Biochemist: The target is a peptidyl-prolyl cis-trans isomerase from Bacteroidales: MKVSKNTVVSVSYQLFCGDEGEKEELMEQTKKNQPYKFTCGAGTELEKFEENLMGKSVGDSFDFYIECQDAYGEYDDDKVVTVPKSTFLVDGEIDEEEIYVDNLITMSMEDGQKRDAVIIDMTEDEVTLDFNHLLAGERLHFVGTIVDVRKSTK

The starting minibinder is: QLSEERKERRKKLRRFFREALEKLRALYAALKKGGIFFVGDDDDDDDEEIASLIKKLMGSSAASKEFWDNLQKLVRLLRRRERRRQ

This is the structural model for those sequences.
């Protein structure tokens, strides 16, 4: 049986990331006895991930890249925003256990949406926030094996 | 494109989340062996969201569209929960 729409696919893999010309870093991997199982065509996976597995059979290996525009997008310098430190005052004080460089925080935006950001710099008067996705600008590199392919029971 | 300082900060952030995921998987495996599932307080929205995110993360992987966003959210909530317990 081959990987196709409405098949239940089990894979064993490693995910690496890194910009072109840089050393890749291992970001995530399955354990040998704990393959990842998903239904092809259910809309839960990155489209290019499923496309690269299409037509493969049990025991086939895979080794492919997904460019950032097909994954989590380009790194956007305009998503780096500097705001007054007064933005974080609560009762006239800043919570230094939450507001520090390298911490992940959630900001309430003007439109009422909440967005996650990382504090990347802080001065006496200002805080610099990076709203980019963790993997923005990253090429994804998947290396692995098809462990099982079964027809969906639906 | 990116300064060397920015690239190094992003590598550090990615390493942090990779290590957080490893710790989460180890915790989940230990809880599963002990028959103890994470139980949220009914009146604490963070605990309910934590339980939901753990379920989502354990049923997904890095190939899933929302995996990294869910992990990032979970780490933030777990940090806040840890601070409250101090």
């Amino acid at each position: 049986m081959k990987v196709s729409k409405n098949t239940v696919v089990s894979v064993s893999y490693q995910l690496f990331c890194g910009d072109e010309g840089e050393k890749e870093e291992l970001m995530e991997q399955t354990k040998k006895n704990q393959p990842y199982k998903f239904t092809c065509g259910a809309g839960t996976e990155l489209e290019k991930f499923e496309e690269n597995l299409m037509g493969k059979s049990v025991g086939d290996s895979f080794d492919f890249y997904i460019e950032c525009q097909d994954a989590y997008g380009e790194y956007d310098d305009d998503k780096v925003v500097t705001v007054p430190k007064s933005t974080f005052l609560v009762d006239g004080e800043i919570d230094e256990e939450e507001i520090y460089v390298d911490n992940l925080i959630t900001m309430s935006m003007e439109d009422g949406q909440k967005r996650d950001a990382v504090i990347i710099d802080m001065t006496e008067d200002e805080v610099t926030l990076d709203f980019n996705h963790l993997l923005a600008g990253e090429r994804l590199h998947f290396v692995g094996t098809i462990v099982d392919v079964r027809k969906s029971t639906k | 494109q990116l300064s060397e300082e920015r690239k190094e900060r992003r590598k550090k952030l990615r390493r942090f989340f990779r290590e957080a995921l490893e710790k989460l998987r180890a915790l989940y495996a230990a809880l599963k062996k002990g028959g103890i599932f994470f139980v949220g307080d009914d009146d604490d929205d963070d605990d309910e969201e934590i339980a939901s995110l753990i379920k989502k993360l354990m049923g997904s992987s890095a190939a899933s569209k929302e995996f990294w966003d869910n992990l990032q959210k979970l780490v933030r909530l777990l940090r806040r929960r840890e601070r409250r317990r101090q």

Structural biologist: Every structure and binding outcome here is computed rather than measured.

Biochemist: The first edit is R9Y, in the binder's first helix, where R9 rests against the target's I120. Is it predicted to be positive, negative or null for affinity?

Structural biologist: Null, most likely. The tyrosine lies against the target's V118 and I120, but the binder's L13 loses V118, so the new contact may be just an exchange. The starting design remains the template.

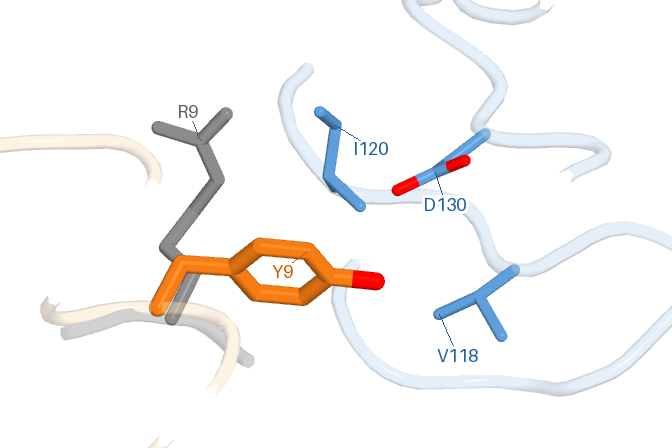
R9Y beside target V118, I120 and D130, with the old side chain gray, the new one orange and target residues blue. The close-ups each come from a single predicted structure, whose polar contacts are dashed; some don't hold up in repeat predictions, and the text doesn't count them.

Biochemist: Next is R6M/K11N, in the same helix. R6 meets the target's Y75 and forms a salt bridge with D77, while K11 only grazes target E22 and E25. Does the pair raise, lower or preserve predicted binding?

Structural biologist: It preserves it, and the template stands. M6 still touches Y75 and D77, and N11 has no stable partner. The binder's R9 takes over the D77 salt bridge, which may compensate, although its R10 loses hydrogen bonds to the target backbone.

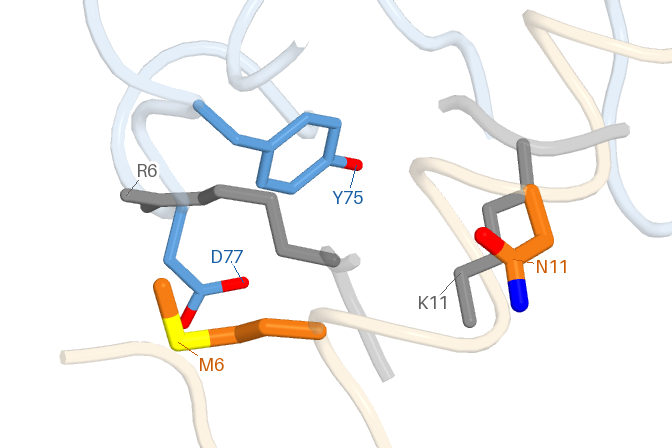
R6M/K11N near target Y75 and D77, with the old binder superimposed on the new pose.

Biochemist: A62L/A63G changes the binder's loop. A62 touches target E28 and bonds through its backbone to Y13. A63 sits against target F49 and F142, pairing backbones with L46. Is this variant expected to hold on as well?

Structural biologist: No, it should hold on less well. The pose shifts, L62 merely brushes target Y72, and G63 keeps only the L46 bond. Leucine may be too bulky, or glycine may leave a gap, but the pair doesn't tell us which.

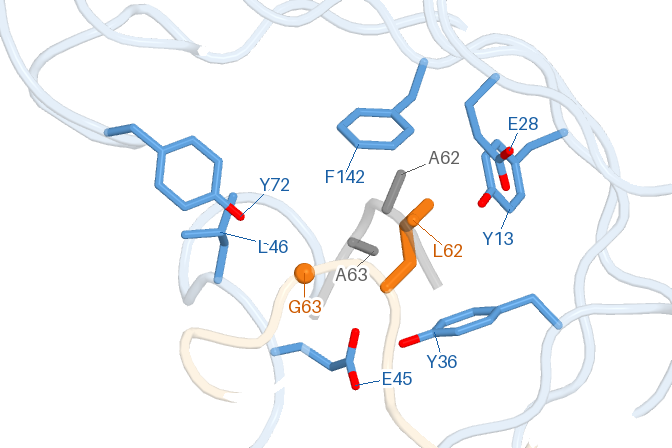
A62L/A63G among target Y13, E28, L46, Y72 and F142.

Biochemist: R83, in the binder's third helix, touches target E97 and E98 and hydrogen-bonds to the E97 backbone. Would R83K change predicted binding?

Structural biologist: Essentially not, so we keep the template. Lysine retains the E97 bond and adds one to target Y100. Either long, positive side chain seems to suit this acidic loop.

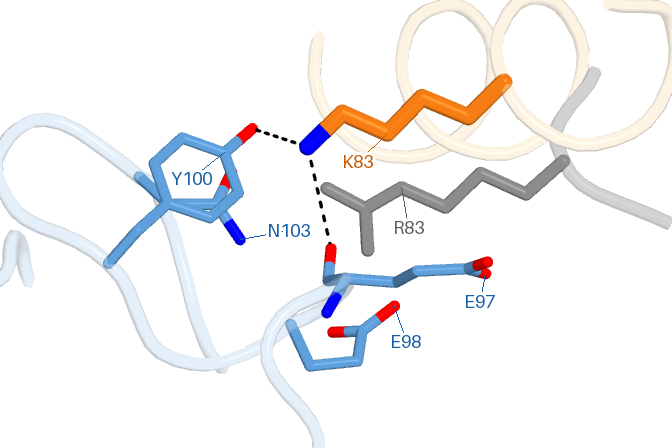
R83K near target E97, E98 and Y100.

Biochemist: How do the predictions rate A62L/S64I? A62 meets target Y13 and E28. S64 hydrogen-bonds to target Y36 and E45 through its side chain, and to E45 and Y72 through its backbone.

Structural biologist: Strongly negative. No reliable bound arrangement emerges, so I can't describe new contacts. Two bulky, greasy side chains may fit poorly in a loop anchored by hydrogen bonds, though neither is tested alone.

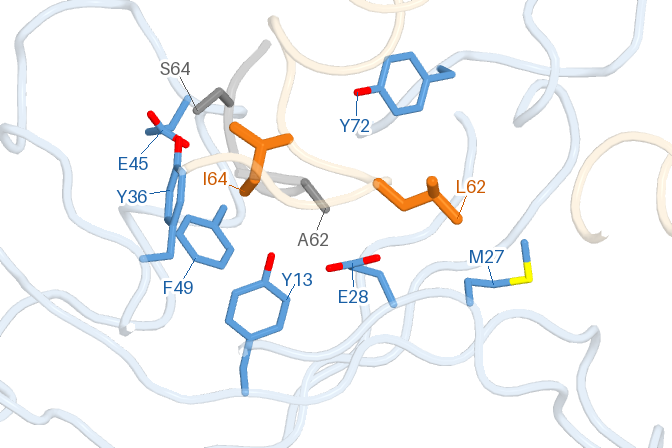
A62L/S64I with target Y13, E28, Y36 and E45.

Biochemist: Now R10I/R83K. R10 lies along target Y75 and hydrogen-bonds to the backbone of L134 and A136, while R83 meets target E97 and E98. Which way does computed binding go?

Structural biologist: Sharply down. I10 keeps the Y75 contact but cannot donate side-chain hydrogen bonds, and K83 hardly reaches E98. R83K alone is neutral, which points to R10I. Arginine's reach and polar tip probably matter here.

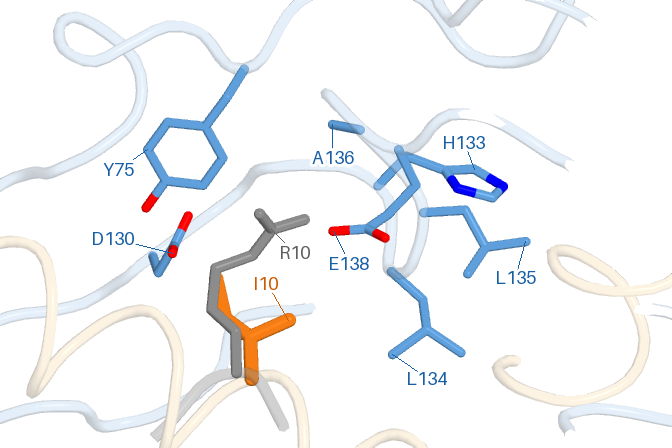
R10I beside target Y75, L134 and A136.

Biochemist: S64N replaces the loop serine that bonds to target Y36, E45 and Y72. Does the modelled binder still hold on as well?

Structural biologist: Yes, and far better, so S64N enters the template. N64 keeps the backbone bond to E45 but loses serine's other bonds, so the contacts don't explain the gain. Asparagine may favor the loop's bound shape, but that is conjecture.

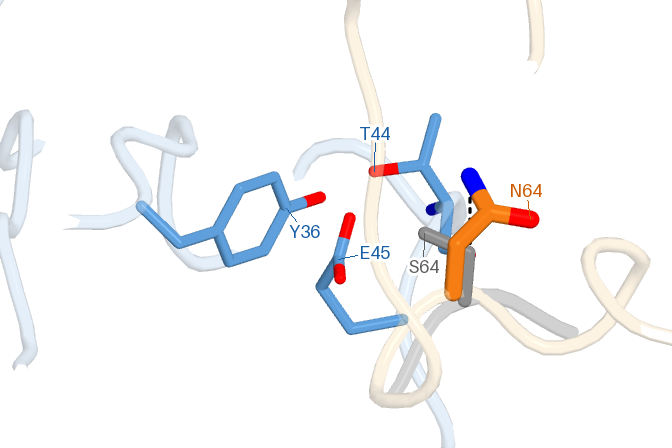
S64N near target Y36, T44 and E45.

Biochemist: On that template, would R9H bind any differently in the predictions? R9 rests on target I120.

Structural biologist: No, about the same, and R9 stays. Histidine keeps the I120 contact and hydrogen-bonds to its backbone and to target D102. As with tyrosine, added contacts bring no clear gain, suggesting a tolerant position.

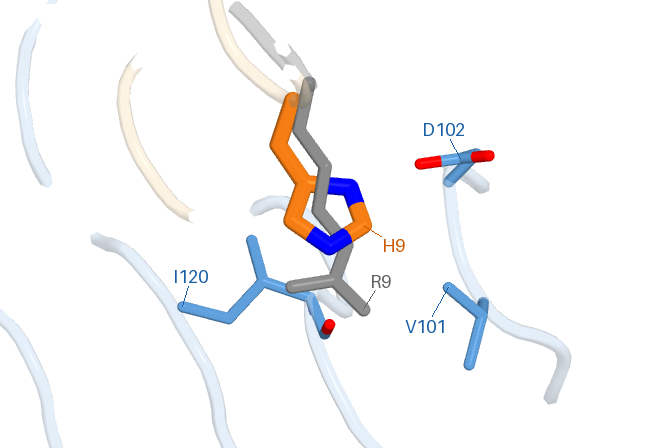
R9H near target V101, D102 and I120.

Biochemist: Rate R14F/A62Q for predicted affinity. R14, in the first helix, touches target M27 and L135 and forms a salt bridge with E138. A62 meets target Y13 and E28.

Structural biologist: Very negative, with no dependable pose to inspect. Phenylalanine cannot make that salt bridge, and glutamine may crowd the loop. Either or both could be responsible.

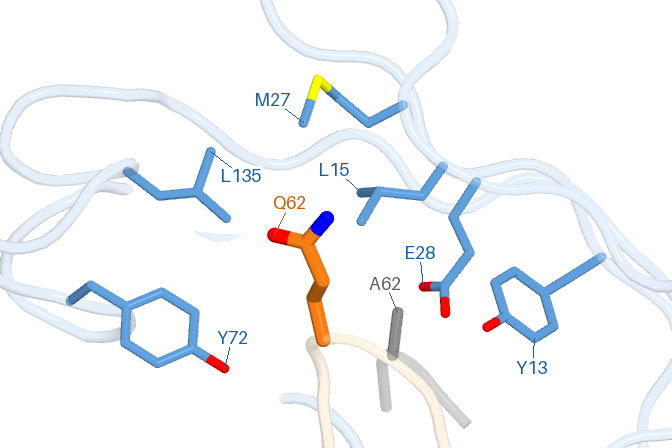
A62Q among target Y13, L15, M27, E28 and Y72.

Biochemist: In the template, A63 touches target F49 and pairs backbones with L46. Does A63Q raise, lower or preserve expected binding?

Structural biologist: It lowers it greatly. Yet glutamine keeps the L46 bond, hydrogen-bonds to target Y13 and E45, and touches Y36, F49 and F142. Burying a larger, polar group among aromatic rings may cost more than those contacts repay.

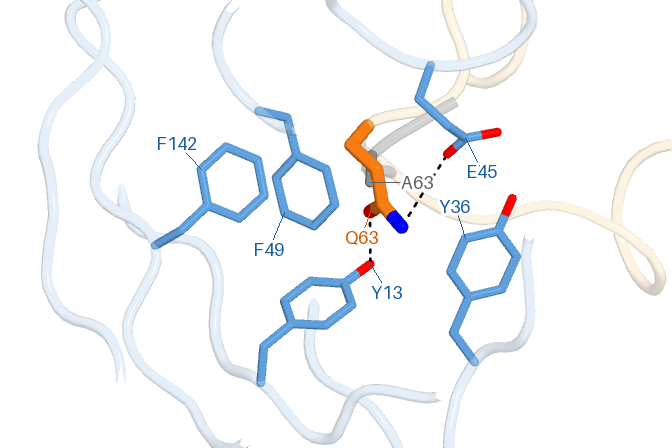
A63Q among target Y13, Y36, E45, F49 and F142.

Biochemist: With A63Y replacing that same alanine beside target F49 and L46, is the binder predicted to hold on as well?

Structural biologist: No, far less well, and its placement on the target becomes uncertain. Since an aromatic ring fares badly too, limited room is the likelier shared explanation.

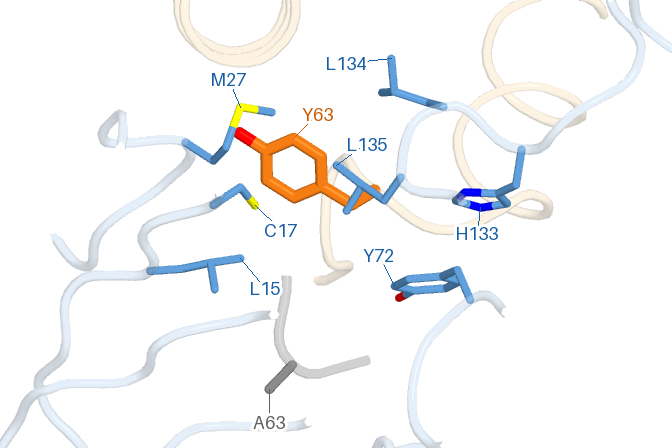
A63Y superimposed on the earlier design's pose, near target L15, M27, Y72 and L135.

Biochemist: Would R10Y alter computed binding? R10 touches target Y75 and bonds to the L134 and A136 backbone.

Structural biologist: Yes, it becomes much weaker. Tyrosine keeps Y75 but loses those bonds, and the binder's W68 loses target L134. This echoes isoleucine and suggests that touching Y75 is not enough. The bonds may not be the whole story, since R6M/K11N loses them without a clear penalty.

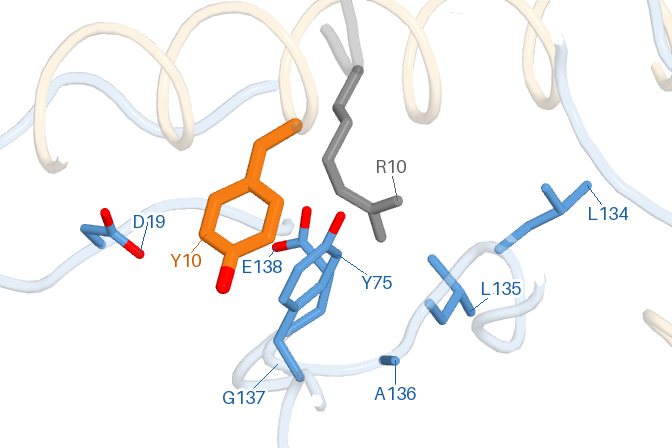
R10Y beside target Y75, L134 and A136.

Biochemist: What is the predicted rating for R14K/Q72F? R14 meets target M27, L135 and E138. Q72, in the third helix, touches target L104.

Structural biologist: Positive, and both edits join the template. K14 preserves arginine's contacts, including the E138 salt bridge. F72 spreads across target L104, D116, A117 and V118, although the binder's R76 loses its bridge to D116. Covering that largely nonpolar patch plausibly helps, but neither edit is tested separately.

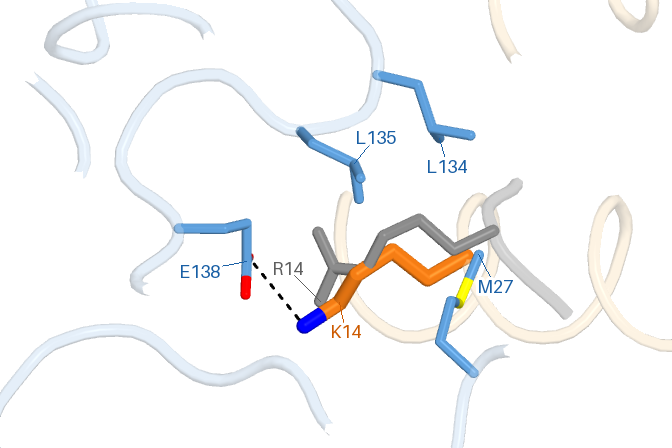
R14K near target M27, L134, L135 and E138.

Biochemist: Next is S60G/V75A. The loop's S60 just skims target Y36, and V75, in the third helix, rests on target L104. Does predicted binding rise, fall or hold?

Structural biologist: It falls a long way. G60 still skims Y36, while A75 scarcely reaches L104. The binder's K14 also loses target L135, and its K65 loses a bond to target Y72. Thinner packing or a floppier loop could each contribute.

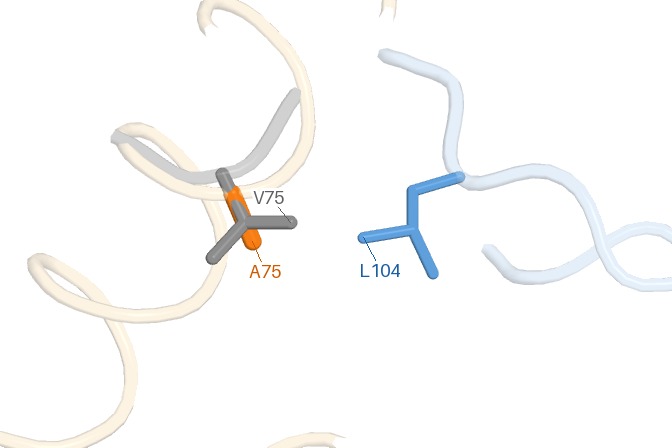
V75A beside target L104.

Biochemist: L2, near the binder's N-terminus, has no lasting contact with the target. Is the L2M variant expected to hold on as well?

Structural biologist: Yes, just as well, and the template is unchanged. Methionine finds no partner either, as one might expect away from the interface.

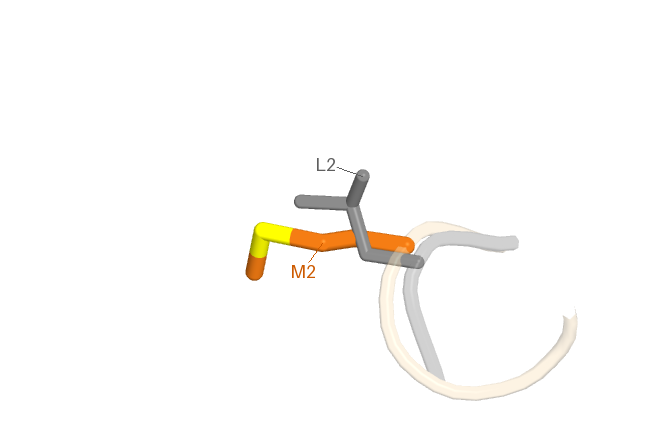
L2M, with no target residue close enough to draw.

Biochemist: Would G59Y/F72K change modelled binding? G59 ends the binder's second helix, just brushing target Y36. F72 covers target L104, D116, A117 and V118.

Structural biologist: Yes, it weakens it. Y59 only grazes target Q34 and Y36. K72 keeps L104 and forms a salt bridge with D116 but gives up A117 and V118, and the binder's R10 loses its bonds to the target backbone. A charge may be a poor trade for nonpolar coverage, though G59Y could share the blame.

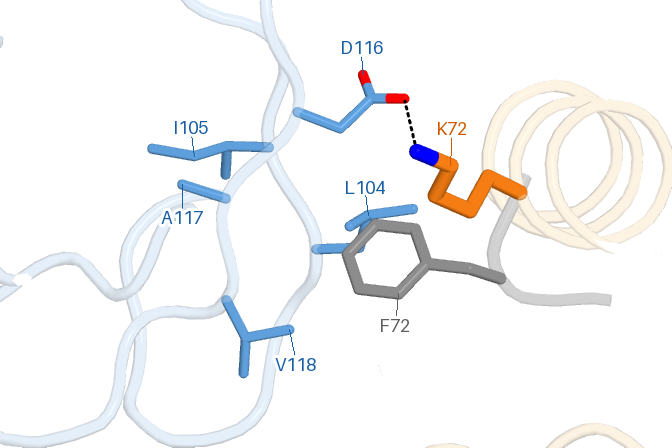
F72K near target L104, D116, A117 and V118.

Biochemist: Rate S60G/K65P for predicted affinity. S60 skims target Y36. K65, also in the loop, touches target L46 and hydrogen-bonds with G43, T44 and Y72.

Structural biologist: Strongly negative. G60 stays marginal. P65 touches target E45, L46 and Y72 without those hydrogen bonds, and the binder's N64 loses its bond to E45. Proline lacks both a backbone NH and lysine's charged tip, which could explain this. However, S60G appears in both this design and S60G/V75A, so glycine may contribute.

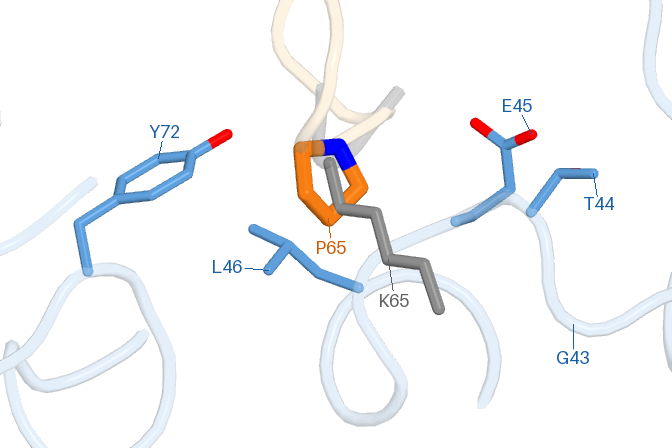
K65P beside target G43, T44, E45, L46 and Y72.

Biochemist: Which design is best overall?

Structural biologist: The one carrying R14K/S64N/Q72F, which has a confidently modelled interface and is predicted to bind far better than the start: QLSEERKERRKKLKRFFREALEKLRALYAALKKGGIFFVGDDDDDDDEEIASLIKKLMGSSAANKEFWDNLFKLVRLLRRRERRRQ

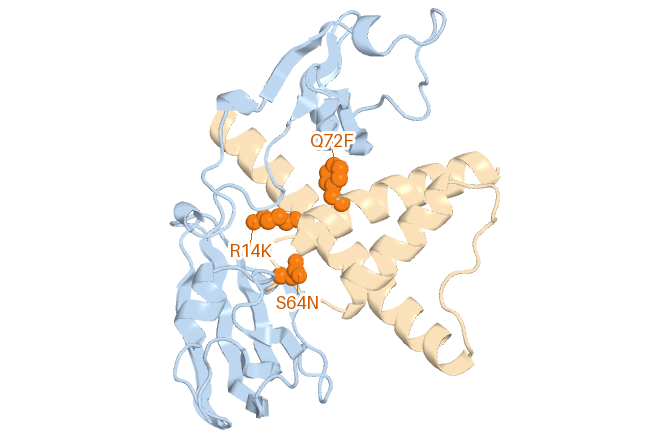
The final complex, with the target pale blue, the binder pale orange and side chains that differ from the start as orange spheres.

Biochemist: What does this target want from a binder?

Structural biologist: The predictions favor a closely fitting loop supported by two helices. The loop at binder positions 61 to 65 hydrogen-bonds to target Y13 and the stretch from G43 to L46. It does best with alanine at 63 and asparagine at 64, the clearest single gain. Alanine at 62 and lysine at 65 are worth keeping, though they are only changed alongside other residues.

In the first helix, the predictions favor arginine at 10, reaching the target backbone around L134 and A136, and are compatible with either lysine or arginine at 14, opposite E138. In the third, W68 nestles among target M27, Y72 and H133 to L135, though it is never varied. Nonpolar F72 and V75 over target L104 appear favorable, on evidence from paired edits. Binder positions 2, 6, 9, 11 and 83 tolerate the replacements tried.

The things to avoid are larger side chains at 63 and replacing R10, and probably also bulk at 62, or glycine and proline within the loop. Extra contacts alone do not mean stronger predicted binding.